The starting design was a 65-residue minibinder, and its target was a sugar 3,4-ketoisomerase QdtA cupin domain-containing protein from Alphaproteobacteria.

Target sequence: MRTSLHLNGSVGRYRYAALADPRGDLTSFEFSTLPFVPVRAFLVAGAPDAVRGGHAHVRGQQLLVRVSGEITVEARLDGEAVSLMLDALDNAVLIKAPVWARQTYHGVGARLLVFSDTPFDPQAYAD

Starting design: MSEIEFELDPDTVEAVVVARRDGRVALTITLKDGPVVVVAEFDPDDEITVEYRRDAAVDDAFERL

The predicted pose of the binder on its target:
Amino acid sequence: MRTSLHLNGSVGRYRYAALADPRGDLTSFEFSTLPFVPVRAFLVAGAPDAVRGGHAHVRGQQLLVRVSGEITVEARLDGEAVSLMLDALDNAVLIKAPVWARQTYHGVGARLLVFSDTPFDPQAYAD
Amino acid sequence: MSEIEFELDPDTVEAVVVARRDGRVALTITLKDGPVVVVAEFDPDDEITVEYRRDAAVDDAFERL
Repeated sequence: MRTSLHLNGSVGRYRYAALADPRGDLTSFEFSTLPFVPVRAFLVAGAPDAVRGGHAHVRGQQLLVRVSGEITVEARLDGEAVSLMLDALDNAVLIKAPVWARQTYHGVGARLLVFSDTPFDPQAYAD
Repeated sequence: MSEIEFELDPDTVEAVVVARRDGRVALTITLKDGPVVVVAEFDPDDEITVEYRRDAAVDDAFERL
């Protein structure tokens, strides 16, 4: 569920609510509910206060999902910038190319799940 | 920093699920017609333990947490 738009619609905040159960809780990312059809995902375990990214992709979309901890996503496009803290409620952000993005993993135990609609391509980055 | 990367076939995958139980987290894949697959299981502090499993039913994912 989209909660806000930024950078002329090239960045969107999303909320994927957890379903509580006596066995624990579940957050389901059903492909029918995602803003694009993913073909790849990766889970990042951030070292304390680590920074990742600092690049723009030439094409495609990514949905960045907080799994645990605190993560800030900085995004820039055409001289405008936004900084978004991912938390347990507003836990996701959509980044469309060619938005420049950088993630900061605060503290201990920050983990980010990223969905992508493009196969891995090490030459798909731009500064 | 560490990471686990995996491909998602949209013709066979229905969902990716993050499940939390007893302070542990499991990342699983729900198949449209097939078992739940555990991609990763970890302590949220900073260790990733990959445990690959195959199940016949979605409800069995909670039994593994």

All structures and all effects on binding described here were computational predictions, not experimental measurements.

The binder lay against the target through two strands. The first formed backbone hydrogen bonds with target A41, L43 and A45, and the second with target D25, T27, F29 and F31. Between them, binder L8 sat among target F31, P38, V39, R40, A41 and F115. Binder M1 packed near target V44 and Y105, while binder E3 and E5 formed salt bridges with target R52 and R40, respectively. All changes below refer to the binder.

## Step 1

V17A/P44D/I48L was expected to bind about as well as the starting design, which remained the working design. On the second strand, alanine kept valine's contact with target S28 but no longer reached target L26. Binder D44 preserved a backbone hydrogen bond to target R111.

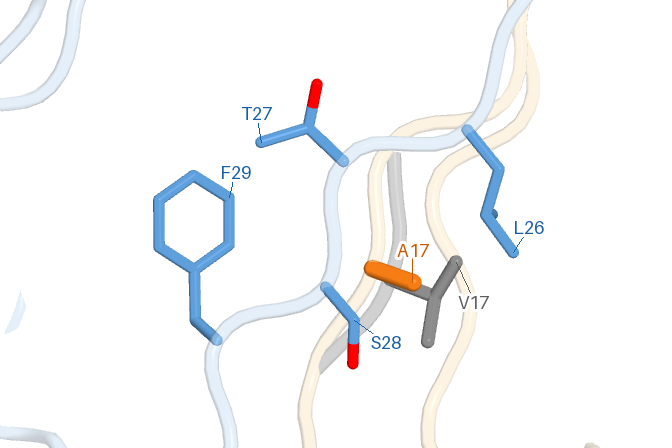
V17A near target L26 and S28, with the old side chain gray, the new one orange and target residues blue. Here and below, any dashes link polar atoms that lie close in one sampled model; only those that persist from model to model count as bonds in the text.

## Step 2

Predicted binding was essentially unchanged by E3R/L27I/F62L, and it was not kept. Binder R3 gave up the salt bridge to target R52 and approached the like charge of target R40, though it packed on target F42 and V44. Binder I27 lost target L113. Binder F62 had only grazed the target in this design, so had little to lose.

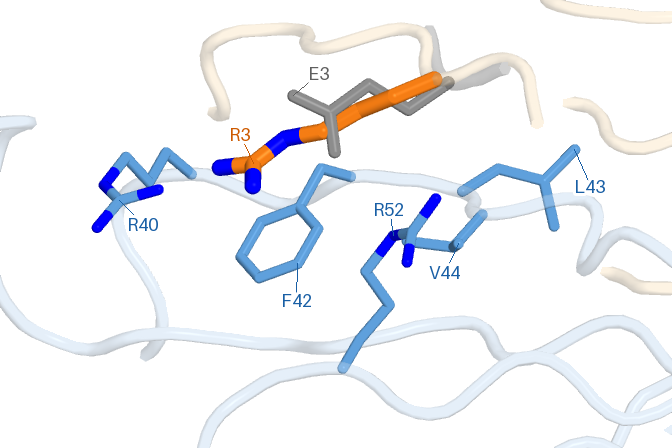
E3R with target R40, F42, V44 and R52.

## Step 3

E3G/I4A/L27F was expected to be a weaker binder. Glycine removed both the salt bridge to target R52 and packing on target V44, while binder F27 added contact with target V67. Glycine and alanine favor strands less than isoleucine does, so the first strand may have suffered, although its bond to target L43 survived.

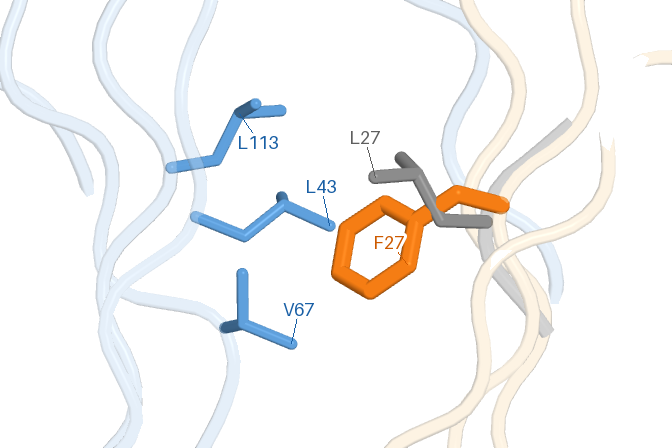
L27F with target L43, V67 and L113.

## Step 4

E5D/L8F/E63D was expected to be a stronger binder and became the working design. The shorter D5 retained the salt bridge to target R40. Binder F8 occupied leucine's largely nonpolar site without reaching target F115, and binder D63 made no lasting contact. Binder E7, P10 and V16 gained packing on target R40, V39 and F31, respectively, suggesting a closer fit that could not be assigned to one change.

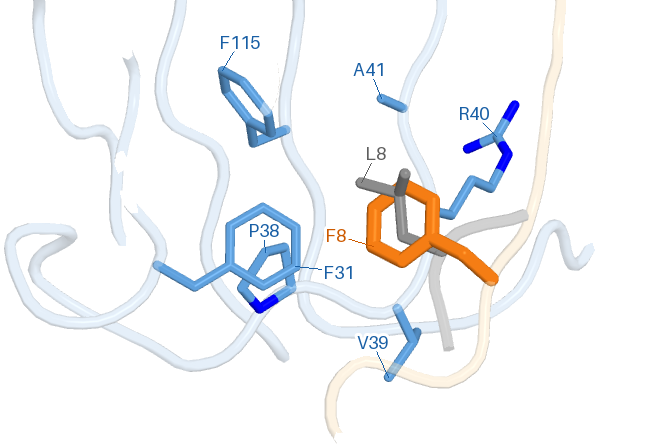
L8F with target F31, P38, A41 and F115.

## Step 5

A weaker binder was predicted for E7D/F8L/F62L. The shorter D7 largely withdrew from target R40, and binder L8 traded target A41 for F115. In the working design, binder F62 rested on target D21 and R23 through L26, mostly a loop. Leucine lost that entire patch, a plausible cost.

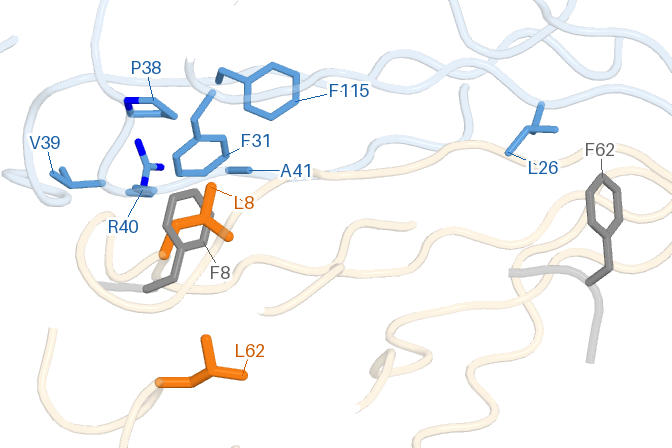
F8L and F62L with target L26, F31, A41 and F115.

## Step 6

F6M/F8L/E14D was expected to be neither stronger nor weaker, leaving the working design in place. All three positions kept their backbone hydrogen bonds, and binder M6 and L8 packed on the same target residues as the phenylalanines had. Flexible nonpolar side chains apparently sufficed at both sites.

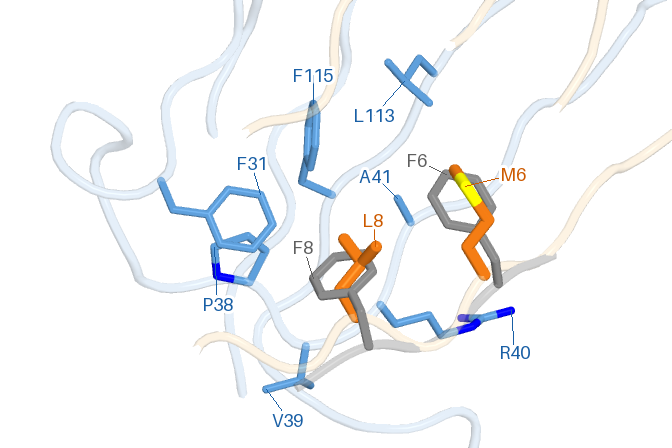
F8L and F6M with target F31, A41, L113 and F115.

## Step 7

M1N/F8Y/D46A was expected to be a much weaker binder. Asparagine exchanged methionine's packing on target V44, G46, A50, R52 and Y105 for a hydrogen bond to the backbone of target A47. Binder Y8 lost target A41 and brought a hydroxyl to a mostly nonpolar site. Either could have been costly, whereas binder A46 kept its backbone bond to target R111.

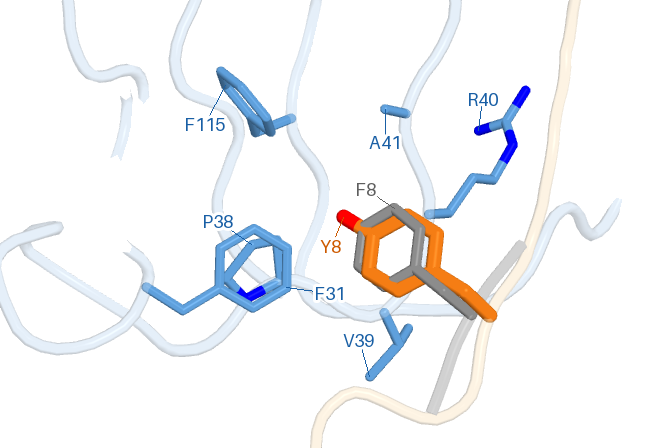
F8Y with target F31, P38, A41 and F115.

## Step 8

With F8N/E14M/A15P, the expectation was a far weaker binder, and no reliable pose emerged for reading contacts. On chemical grounds, asparagine seemed a poor match for the site by target F31. Proline, lacking an amide hydrogen, may also have distorted the second strand beside target E30.

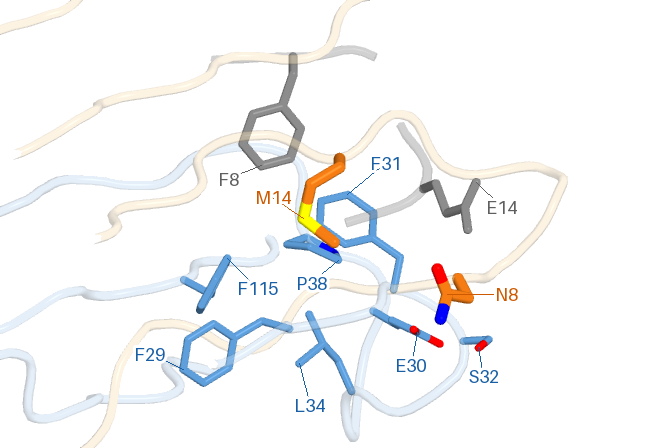
F8N and E14M laid onto the earlier design's pose, with target E30, F31 and F115.

## Step 9

E3I/E14Y/D43E left expected binding about level and was not adopted. Binder I3 packed on target V44 without the salt bridge to target R52. Binder Y14 packed on and hydrogen-bonded to target E30, and binder E43 gained a backbone bond to target R111, so gains and losses may have cancelled.

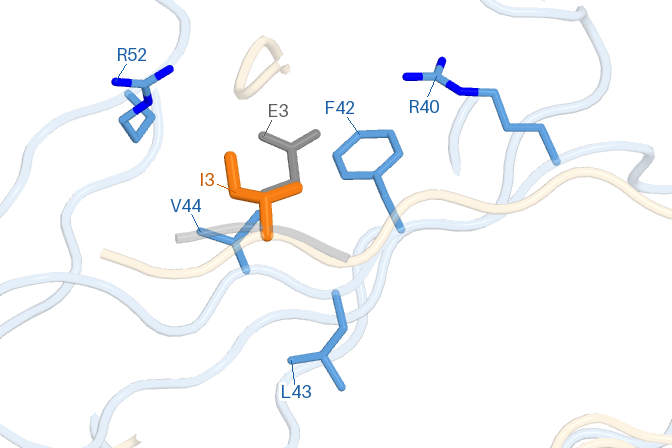
E3I with target F42, V44 and R52.

## Step 10

The E3Y/F8L/E14I variant was expected to be a weaker binder. Binder Y3 lost the salt bridge to target R52, L8 regained target F115, and I14 kept its backbone bond to target F31. Binder M1 also lost target A50 and Y105. Similar losses had been tolerated in steps 2, 6 and 9, so the contacts offered no clear explanation.

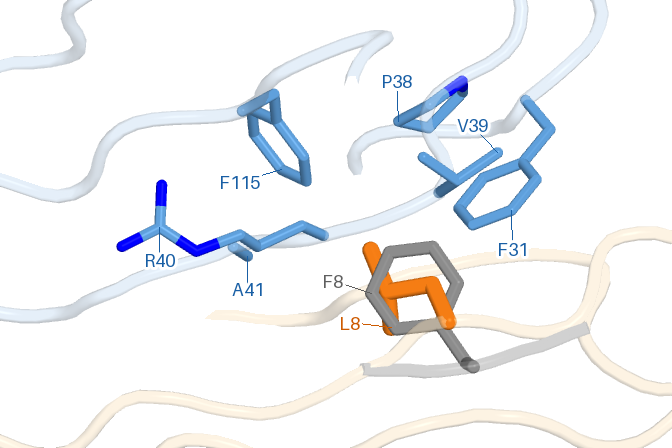
F8L with target F31, A41 and F115.

## Step 11

A much weaker binder was expected from A15V/A19L/R21K. The second strand slipped: binder V15 took over V16's backbone pairing with target F29, L19 paired with target D25, and K21 with target R23. Binder E14 lost its bond to target F31. The larger nonpolar side chains may have favored this new alignment by turning toward target F115 and S68.

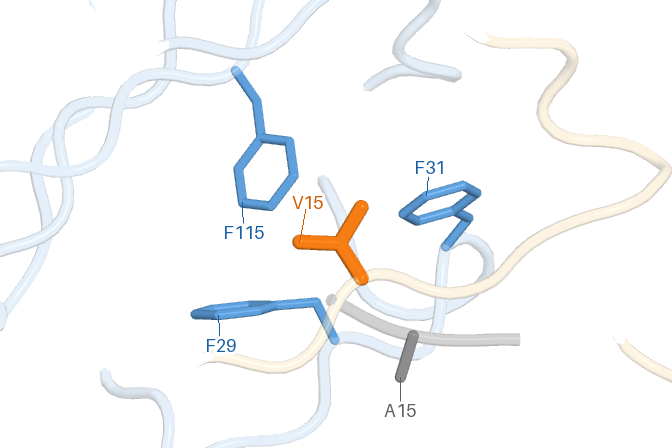
A15V with target F29, F31 and F115, the old binder laid onto the new pose.

## Step 12

R20I/P44E/F62L shifted the prediction toward a weaker binder. Binder R20 had paired with target D25 and hydrogen-bonded to the backbone of target V67. Isoleucine instead paired with target T27 and packed on target F29 and V67, in a displaced pose that perhaps served to bury it. Binder E44 lost target S68 and R111, and L62 only brushed target L26.

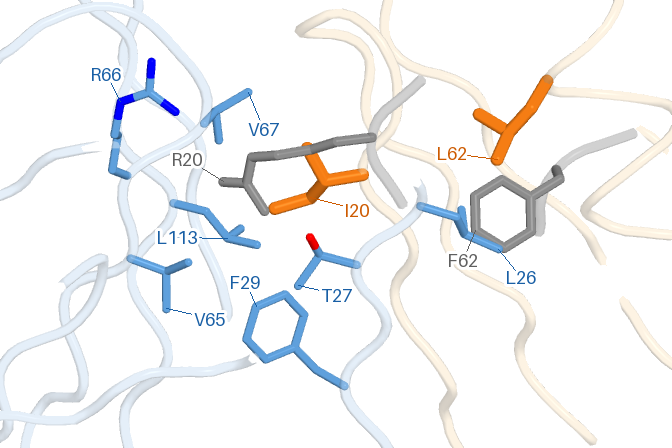
R20I and F62L with target L26, T27, F29 and V67, the old binder laid onto the new pose.

## Step 13

E7W/F8W/R21D was expected to be a weaker binder. Binder W7 still packed on target R40, and W8 added target F115 and a hydrogen bond to the backbone of target P38. However, binder P10 lost target F31 and V37, possibly displaced by the bulkier ring. Binder D21 scarcely met target R23, whose backbone the arginine had hydrogen-bonded.

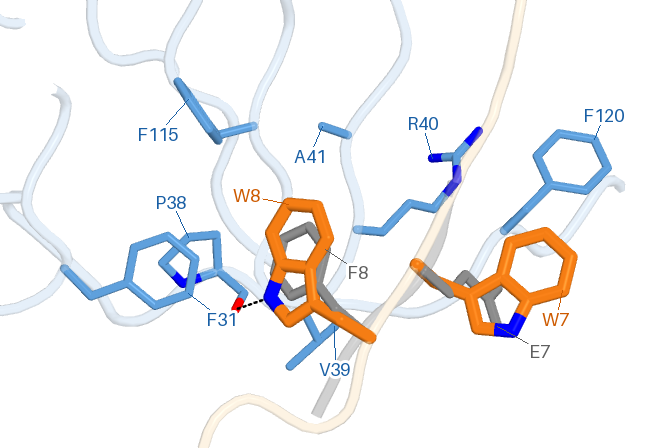
F8W and E7W with target F31, P38, R40 and F115.

## Step 14

A stronger binder was expected from F8L/E14R/I48K, which became the working design. Binder R14 formed a salt bridge with target E30, replacing a like charge with a complementary one. Binder K48 gave up isoleucine's packing on target L43 and A45, but it, E47 and T49 all gained hydrogen bonds to target R111. Binder L8 again reached target F115. Since F8L had also appeared in level and weaker variants, the new polar contacts were the likelier source of the gain.

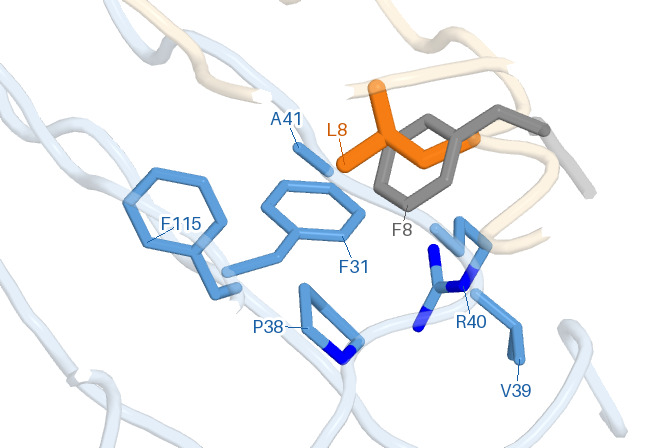
F8L with target F31, P38, A41 and F115.

## Step 15

R20T/T30S/A40F was expected to give a weaker binder. Threonine kept the backbone pairing with target D25 but, being short and uncharged, did not reproduce arginine's salt bridge to it or its bond to target V67. Binder S30 and F40 made no lasting target contact, and binder D46 and E47 lost their bonds to target R111.

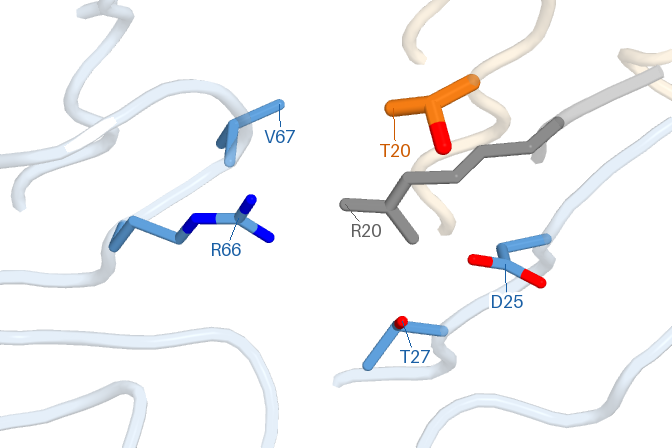
R20T with target D25, R66 and V67.

## Step 16

For R20T/R21K/F62L, the expectation was likewise a weaker binder. Binder K21 gained contacts with target P22 and G24, but L62 left that loop. Binder T20 lost the same interactions as before, and the same bonds to target R111 disappeared. The repeated pattern suggested that arginine helped position the binder despite the nearby positive charge of target R66.

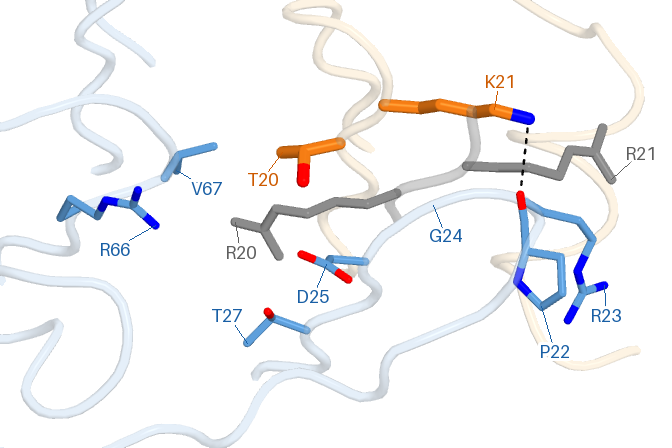
R20T and R21K with target P22, R23, D25 and V67.

## Step 17

I4V/A40F/F62L was expected to be a far weaker binder. Binder V4 kept its backbone bond to target L43, and F40 now packed on that residue. Binder L62 lost the patch from target D21 to L26, and binder E47 and T49 lost target R111. These losses did not fully explain the size of the drop.

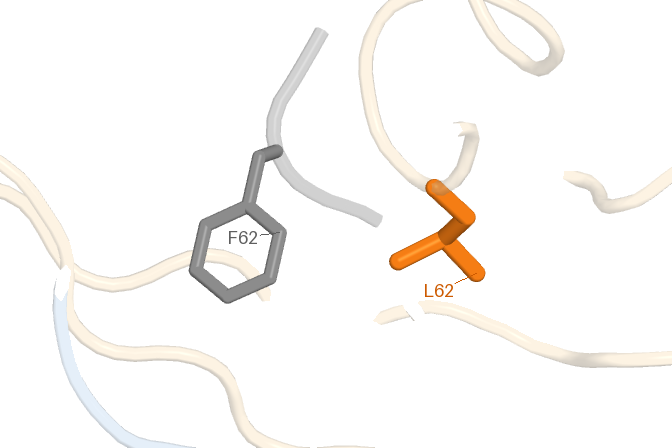
F62L with the old binder laid onto the new pose and no target residue close enough to draw.

## Step 18

F42L/D60A/F62W also gave what was expected to be a weaker binder. The smaller L42 lost target V67, and binder A60 could not form aspartate's salt bridge with target R23. Binder W62 touched only R23 of that target patch, suggesting that a larger ring did not replace phenylalanine's fit.

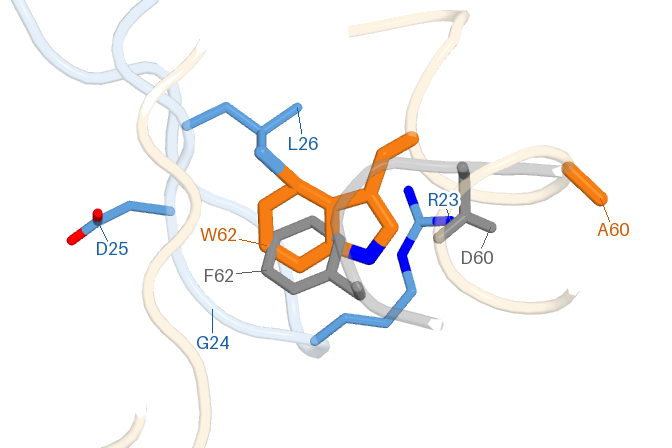
F62W and D60A with target R23, G24, D25 and L26.

## Final design

The best design came from step 14 and carried E5D/E14R/I48K/E63D, with position 8 back to leucine. It had a confidently modelled interface and was expected to be a stronger binder than the start.

Final sequence: MSEIDFELDPDTVRAVVVARRDGRVALTITLKDGPVVVVAEFDPDDEKTVEYRRDAAVDDAFDRL

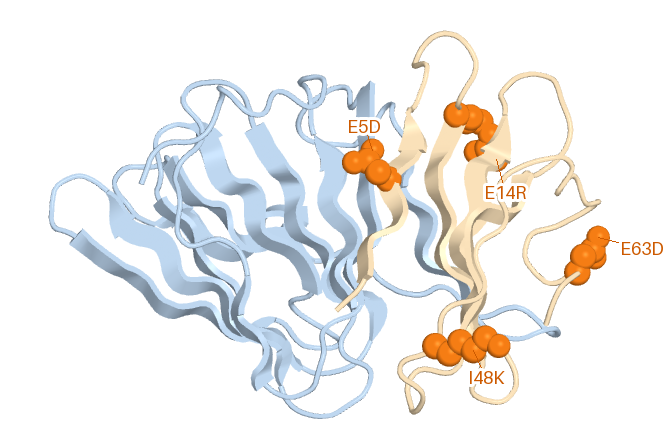
The final complex, with the target pale blue, the binder pale orange and side chains that differ from the start as orange spheres.

Although no change was tested alone, the predictions favored two strands held in register against target D25 to F31 and A41 to A45. They favored nonpolar binder side chains for packing: methionine at 1, leucine or phenylalanine at 8, and phenylalanine at 42 and 62. The preferred charges complemented the target, with binder D5 facing target R40, binder R14 facing target E30, binder R20 facing target D25, and binder D60 facing target R23. Hydrogen bonds from binder loop 46 to 49 to target R111 accompanied the best result, while binder positions 3, 6 and 17 tolerated some substitution.

The predictions disfavored variants with asparagine at binder position 1, asparagine, tyrosine or tryptophan at 8, proline at 15, larger nonpolar residues at 15 and 19 together, or phenylalanine at 40. They also argued against replacing binder R20, or F62 once it lay against the target loop.